Designing a minibinder against a Sediminibacterium DUF4833 protein

A binder at this site faced a chemically mixed surface, with greasy and aromatic side chains lying among charged and polar ones across a helix, strands and loops. Burying the first kind is usually favorable, but covering the second costs them their water, which hydrogen bonds or salt bridges must repay. The target was a DUF4833 domain-containing protein from Sediminibacterium, possibly just one domain of it.

Target sequence: MPTTMDPQDTFPVPTNIKNQLFYLQRTTNTNTVIYALNINDKGVLDESNPVKVFWIRYPEGGMQKDLNFIQKAFAYGTLSKKNKDGSFTIQLVAYKKKPFTLKKSPLDNTYKLYTLINNKEAEIKRVFIKIDPGGSLFSPNIAYVEMKGKEAISSKPIMERFKP

Starting binder, 72 residues: MEEFPLFFSREFLKKIIEFLKESKGNPKLLEDAMEFLREFKKDNIEYMTEEDIKQINELMDKVEEKKKEYYN

Computed backbone of the complex, before any changes:
Amino acid sequence: MPTTMDPQDTFPVPTNIKNQLFYLQRTTNTNTVIYALNINDKGVLDESNPVKVFWIRYPEGGMQKDLNFIQKAFAYGTLSKKNKDGSFTIQLVAYKKKPFTLKKSPLDNTYKLYTLINNKEAEIKRVFIKIDPGGSLFSPNIAYVEMKGKEAISSKPIMERFKP
Amino acid sequence: MEEFPLFFSREFLKKIIEFLKESKGNPKLLEDAMEFLREFKKDNIEYMTEEDIKQINELMDKVEEKKKEYYN
């Protein structure tokens, strides 16, 4: 068995990323997409663009790299809408059917990104896309999408795998 | 798989091409598209068939052609 057969066990975990909300990884390589709060030095959120997105290029020594416009618009970017209660609905451009809510945590009053994991409100921490052999570029064999996070109130770890 | 472009479908690639046609293909946008295609190919080469490689190379050639049209 190759030593890379369990991607969650062998993939790097981002550390020391300011304002990180969650990260996204896929089987194909360890390049990691970071989703972070877009706040200035005064702690003020950019309400027109509340989530920023960028690479950590682990195969290239962990270099942080900006996404270009095409990568943001078609693959890894987000769409945002401010709600009447002051929260934001956040969608991934690549998977709009699974929306997220950006709002202040009742536990510490900082912005967190929430979604349903196993039908419970949870702070999302990681999205992982497992690709198996036997597909093609245009019809990938997606074994599962995994969402890991923490329950919103209890902070207990929570995880769900589903076939998209 | 139109809603999950991280793994590319023909529909996703068609959307990129149509976007570039509609935008008139300014130089920065075309360079961003080429960078995206190069990185996609590099990241996914192990999952590409010979036909996949041919198709992405043809798309890259079309983007390069569009760049040249901008400068005439």

All structures and outcomes here were computed, by comparing predicted interfaces, and none was measured. Each variant made one or more swaps in the best binder so far, called the working design. At first this was the starting binder, which had no reliable placement on the target.

(1) E69->K reversed a charge in the binder's third helix, at a position with no assignable contacts. Predicted affinity was essentially unchanged. The binder still lacked a dependable pose, and the swap was not kept.

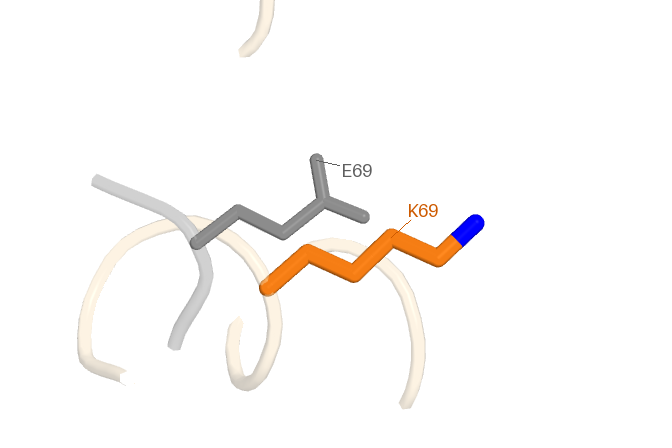
The binder's E69->K swap, with no target residue near enough to draw; close-ups show old side chains in gray, new ones in orange and target residues in blue. Each close-up shows one of several predicted models, with close polar atoms joined by dashes; the text follows the consensus of the predictions, so the two can differ.

(2) S9->P + L13->Y + M48->F altered two loop positions and one in the first helix, none with known partners. The prediction came out about level. These three added rings did not settle the binder, and the starting sequence stayed.

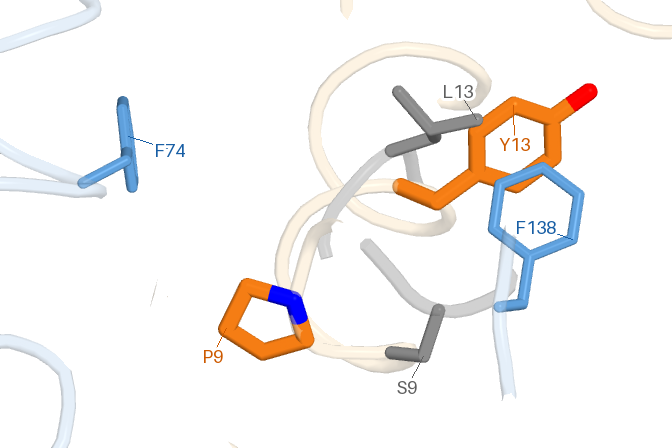
L13->Y and S9->P, with target F74 and F138.

(3) P5->V + F19->Y + D52->L changed a loop, the first helix and the third helix of the still unplaced binder. The result was a predicted loss, and the set was dropped. With no trustworthy pose before or after, contacts could not explain it.

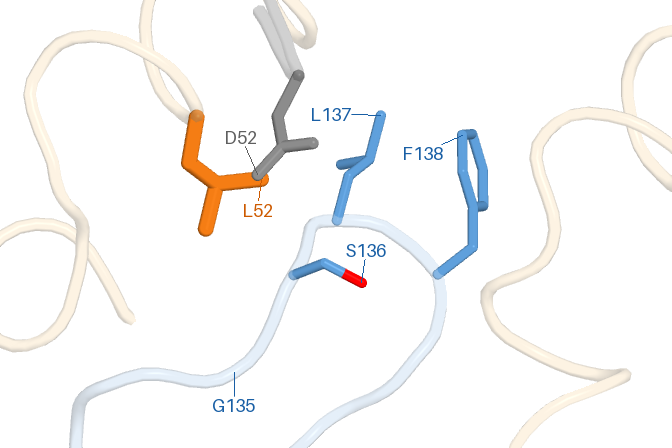
D52->L, with target G135, S136, L137 and F138.

(4) F19->A cut a first-helix aromatic, whose partners were unknown, down to a methyl group. The variant came out behind in the prediction and was discarded. Its placement remained uncertain, so the ring might have served either the binder's own fold or the interface.

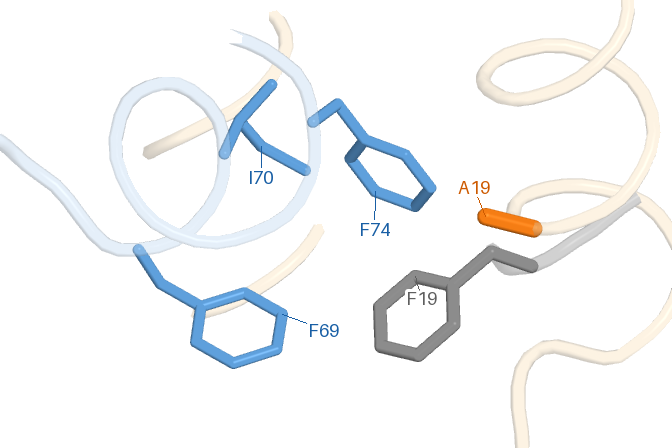
F19->A, with target F69, I70 and F74.

(5) F7->M + F8->I + L29->W replaced two aromatics in the N-terminal loop and enlarged a second-helix leucine, all without established contacts. Predicted affinity decreased. No clear pose emerged to show why, and none of the swaps was kept.

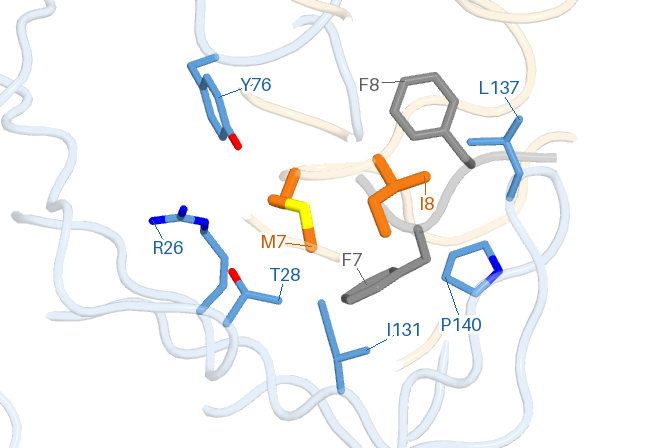
F7->M and F8->I, with target R26, T28, Y76, I131, L137 and P140.

(6) E3->N removed a negative charge near the N-terminus, where no partner could be assigned. It made no real difference to the prediction. The binder remained unplaced, and E3 stayed.

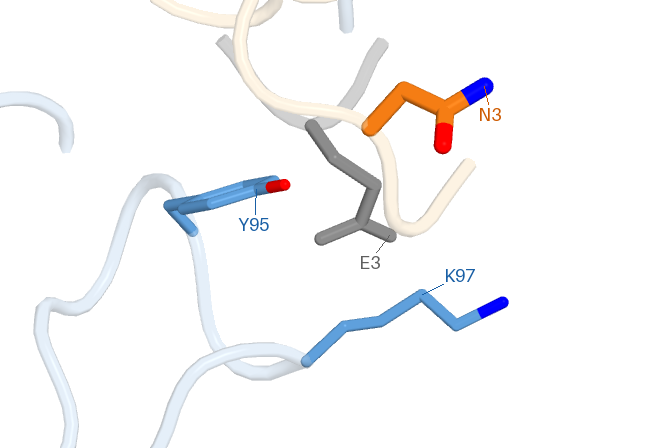
E3->N, with target Y95 and K97.

(7) L6->S + F8->L + K66->L changed two residues in the N-terminal loop and one in the third helix, again without known contacts. A large predicted gain followed, and this became the working design. The binder now had a credible pose: S6 lay against target P140, L8 grazed target F138, and L66 made no lasting target contact. Smaller side chains may have let the loop settle, but no swap could be credited individually.

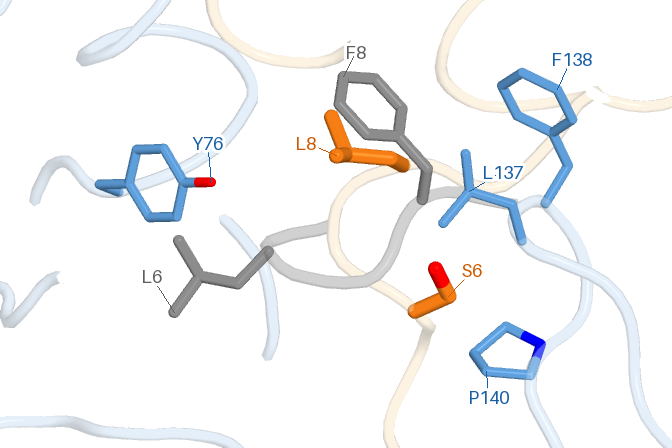
L6->S and F8->L, with target Y76, L137, F138 and P140.

(8) N44->D put a charge on a second-helix residue that had hydrogen-bonded to target T28 and rested against target L137. Predicted affinity increased, and the swap was carried forward. D44 formed a salt bridge with target R26 and hydrogen bonds to target T28 and N29, although binder S6 left target P140. A carboxylate probably suited this cluster of an arginine and hydrogen-bond donors better than a neutral amide did.

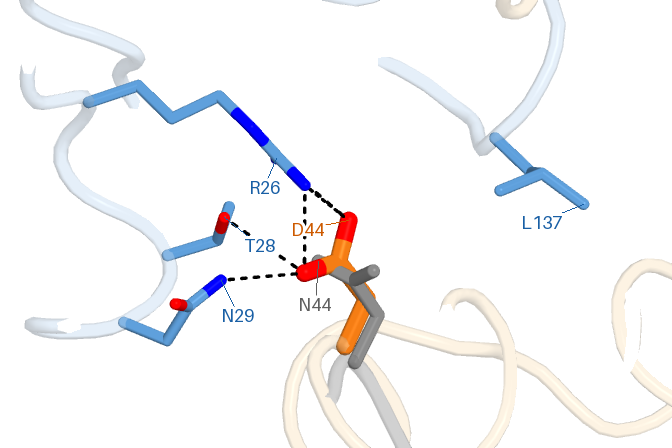
N44->D, with target R26, T28, N29 and L137.

(9) K42->V replaced a second-helix lysine that paired with target E60 but also sat near the like charge of target R57. The variant fell far behind in the prediction and was dropped. V42 had no consistent target contact, while binder D52 picked up target S136. The salt bridge apparently outweighed any repulsion, though valine's poor fit in helices may also have mattered.

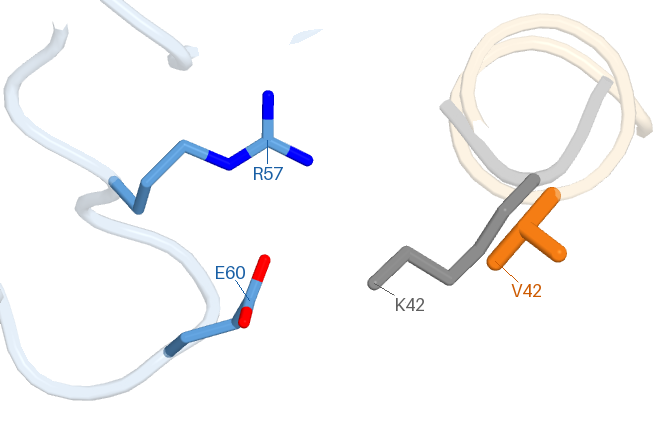
K42->V, with target R57 and E60.

(10) D43->S changed the next residue, which had a salt bridge to target R57, a hydrogen bond to target N31 and a like-charged neighbor in target E60. The predicted loss was large, so D43 stayed. Serine merely touched target N29; binder K42 also lost its bridge to target E60, and binder D44 its hydrogen bond to target N29. These adjacent charges seemed to work as a network.

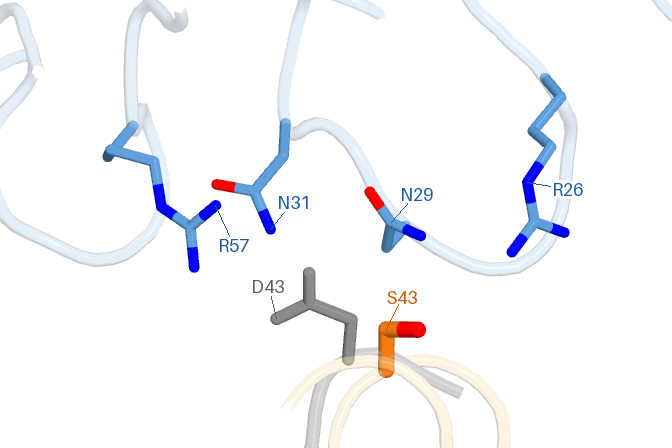
D43->S, with target R26, N29, N31 and R57.

(11) F4->I + F19->V + Q55->Y altered three packing positions. In the binder's N-terminal loop F4 had touched target P164, F19 had covered target F69, I70 and F74, and third-helix Q55 had leaned on target F138. Predicted affinity decreased, and the set was rejected. I4 added target Y95 and Y55 stayed on F138, but V19 reached only F74. Thinner coverage of the target helix was a plausible cause, though it was not isolated.

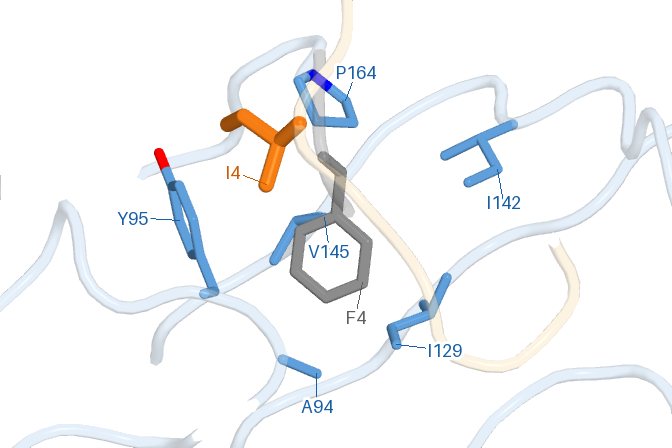
F4->I, with target A94, Y95, I129, I142, V145 and P164.

(12) Q55->F exchanged the polar side chain lying on target F138 for an aromatic ring. This variant came out far ahead in the prediction and became the working design. F55 kept the same partner, probably offering it a better nonpolar surface. The distant N-terminal loop also gained contacts: binder E2 hydrogen-bonded to the backbone of target K96, and binder F4 reached target A94. Part of the benefit may therefore have come from better overall seating.

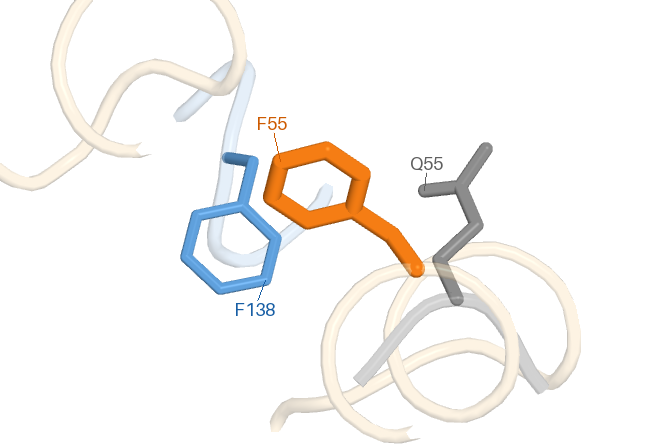
Q55->F, with target F138.

(13) E3->H + F4->I + I16->L came next. Binder E3 had only brushed target A94, F4 now nestled among target L24, A94, Y95, V127, I129 and V145, and first-helix I16 lay on target I70 and F74. Predicted affinity dropped sharply, and nothing was kept. L16 retained both partners and H3 skimmed target Y95, but I4 met only target I142 and P164. Binder E2 and S6 lost their hydrogen bonds to the target backbone, suggesting that the loop had been dislodged.

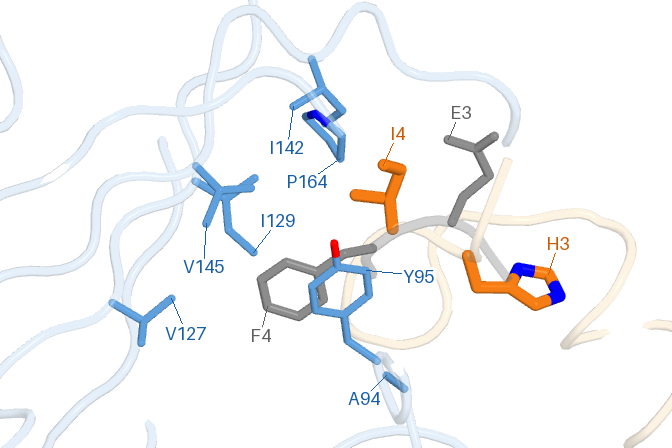
F4->I and E3->H, with target A94, Y95, V127, I129, I142, V145 and P164.

(14) E3->H + P5->G + E39->D combined two loop swaps with one in the second helix. Binder E3 had grazed target A94, P5 had rested on target I129, and E39 had a salt bridge to target K65 and a hydrogen bond to target Q71. The outcome was a large predicted loss, and the set was discarded. H3 made only glancing contacts and G5 no stable ones. The shorter D39 kept Q71 and touched target W55, but lost K65. A looser loop, the broken bridge or both could have been responsible.

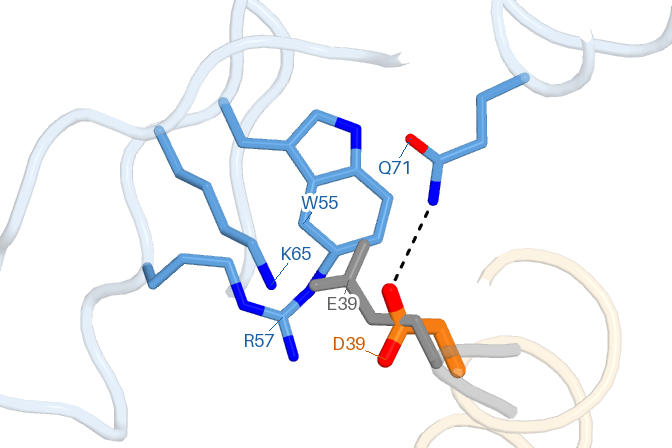
E39->D, with target W55, R57, K65 and Q71.

(15) F4->I, on its own, replaced the ring held in the hydrophobic pocket around target L24, Y95 and I129. It came out behind in the prediction, so F4 stayed. I4 touched only target P164, while binder E2 lost target K96 and binder P5 lost target I129. Hydrophobicity alone was apparently insufficient, and the pocket seemed to need the ring's reach and flat shape.

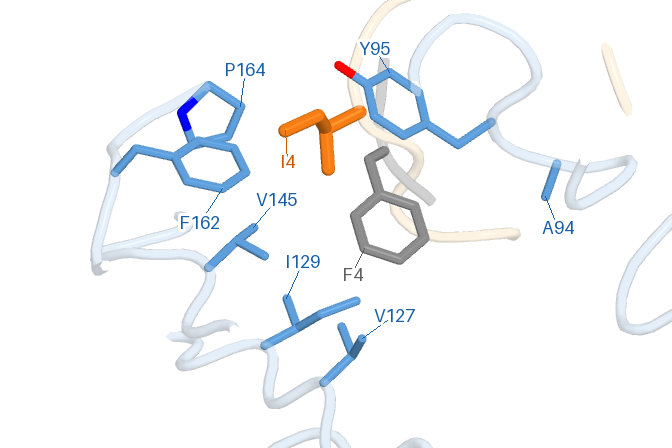
F4->I, with target A94, Y95, V127, I129, V145, F162 and P164.

(16) D44->N restored the amide where aspartate had bridged to target R26 and hydrogen-bonded to target T28 and N29. Predicted affinity decreased, and D44 was retained. N44 still touched target L137, but its only hydrogen bond was to R26. Binder E2 lost its contacts too, and gains elsewhere, including a bridge from binder E39 to target R57, did not compensate. Together with variant 8, this pointed to the value of the charge.

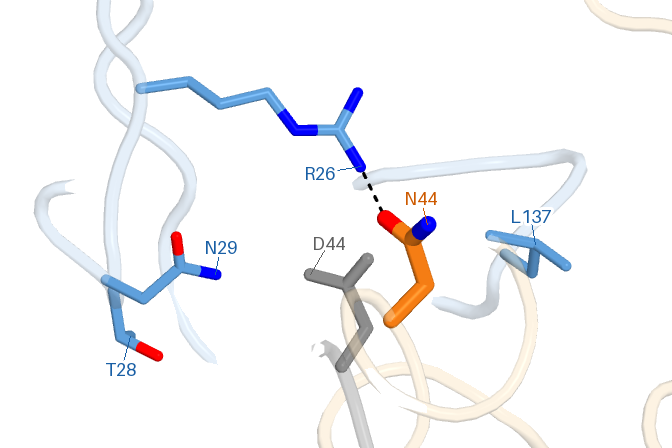
D44->N, with target R26, T28, N29 and L137.

(17) E2->S shortened a loop residue that had lain along target K96 and K97 and hydrogen-bonded to the K96 backbone. A large predicted loss ruled it out. S2 only brushed target P164, and binder F4 and S6 came off target A94 as binder F7 moved onto target L24 and I129. The long acidic side chain probably helped hold the loop in register.

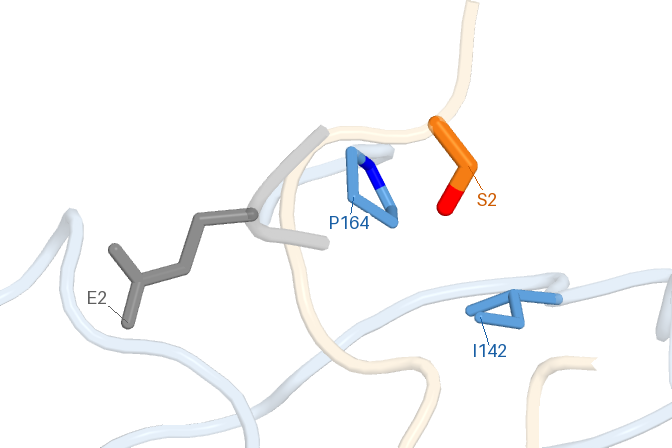
E2->S, with target I142 and P164.

(18) P5->G, now alone, removed the rigid ring resting on target I129. The variant finished far behind in the prediction and was not kept. G5 made only faint contact with target A94 and I142, and binder E2 let go of target K96 and K97. Proline likely supplied both packing and a stiff backbone that positioned its neighbors.

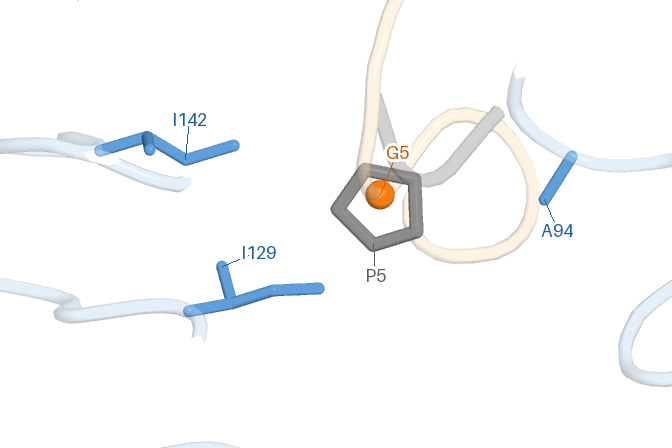
P5->G, with target A94, I129 and I142.

(19) F4->M + S6->V + K15->S changed the binder's pocket-filling ring, a serine whose backbone hydrogen-bonded to that of target A94, and a first-helix lysine that skimmed target F74. Predicted affinity fell steeply, and the set was dropped. S15 still skimmed F74, but M4 and V6 scarcely reached A94, and binder E2 and P5 lost contacts. The loop swaps were the likelier cause, though their effects could not be separated.

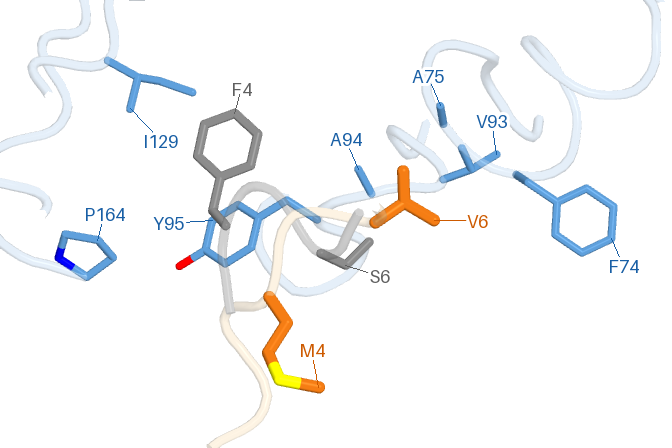
F4->M and S6->V, with target F74, A75, V93, A94, Y95, I129 and P164.

The best design overall was variant 12, carrying L6->S + F8->L + N44->D + Q55->F + K66->L. It came out far ahead of the start in the prediction, with a confidently modelled interface.

Final binder: MEEFPSFLSREFLKKIIEFLKESKGNPKLLEDAMEFLREFKKDDIEYMTEEDIKFINELMDKVEELKKEYYN

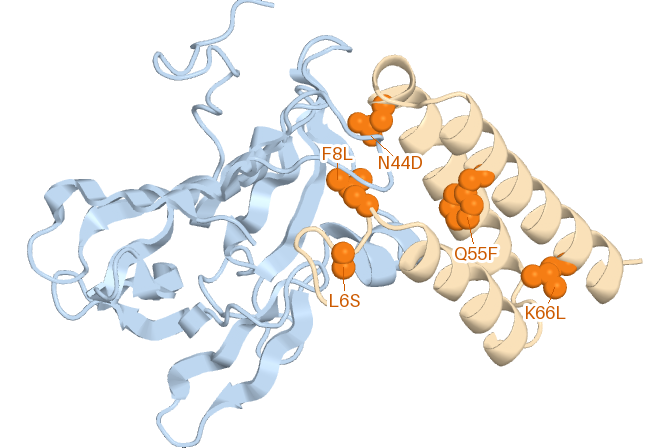
The whole final complex, with the target in pale blue, the binder in pale orange and side chains that differ from the start as orange spheres.

The predictions favored a firmly seated N-terminal loop on the binder: a long acid at position 2 beside target K96 and K97, an aromatic ring at 4 in the hydrophobic pocket, and proline at 5 on target I129. Binder S6 added a backbone hydrogen bond to target A94, although it was never tested alone.

They also favored nonpolar cover for two greasy patches. The target helix bearing F69, I70 and F74 was met by binder residues including I16, F19 and F36. Target L137 and F138 were met by binder F40, M48 and F55, with the clearest evidence for phenylalanine over glutamine at 55.

At the polar patch, the predictions favored matched charges on the binder's second helix: K42 for target E60, D43 for target R57, D44 for target R26 and, less certainly, E39 for target K65. They disfavored shrinking the rings at binder positions 4 and 19, putting glycine at 5, and neutralizing positions 2, 42, 43 or 44, even where a like charge lay nearby.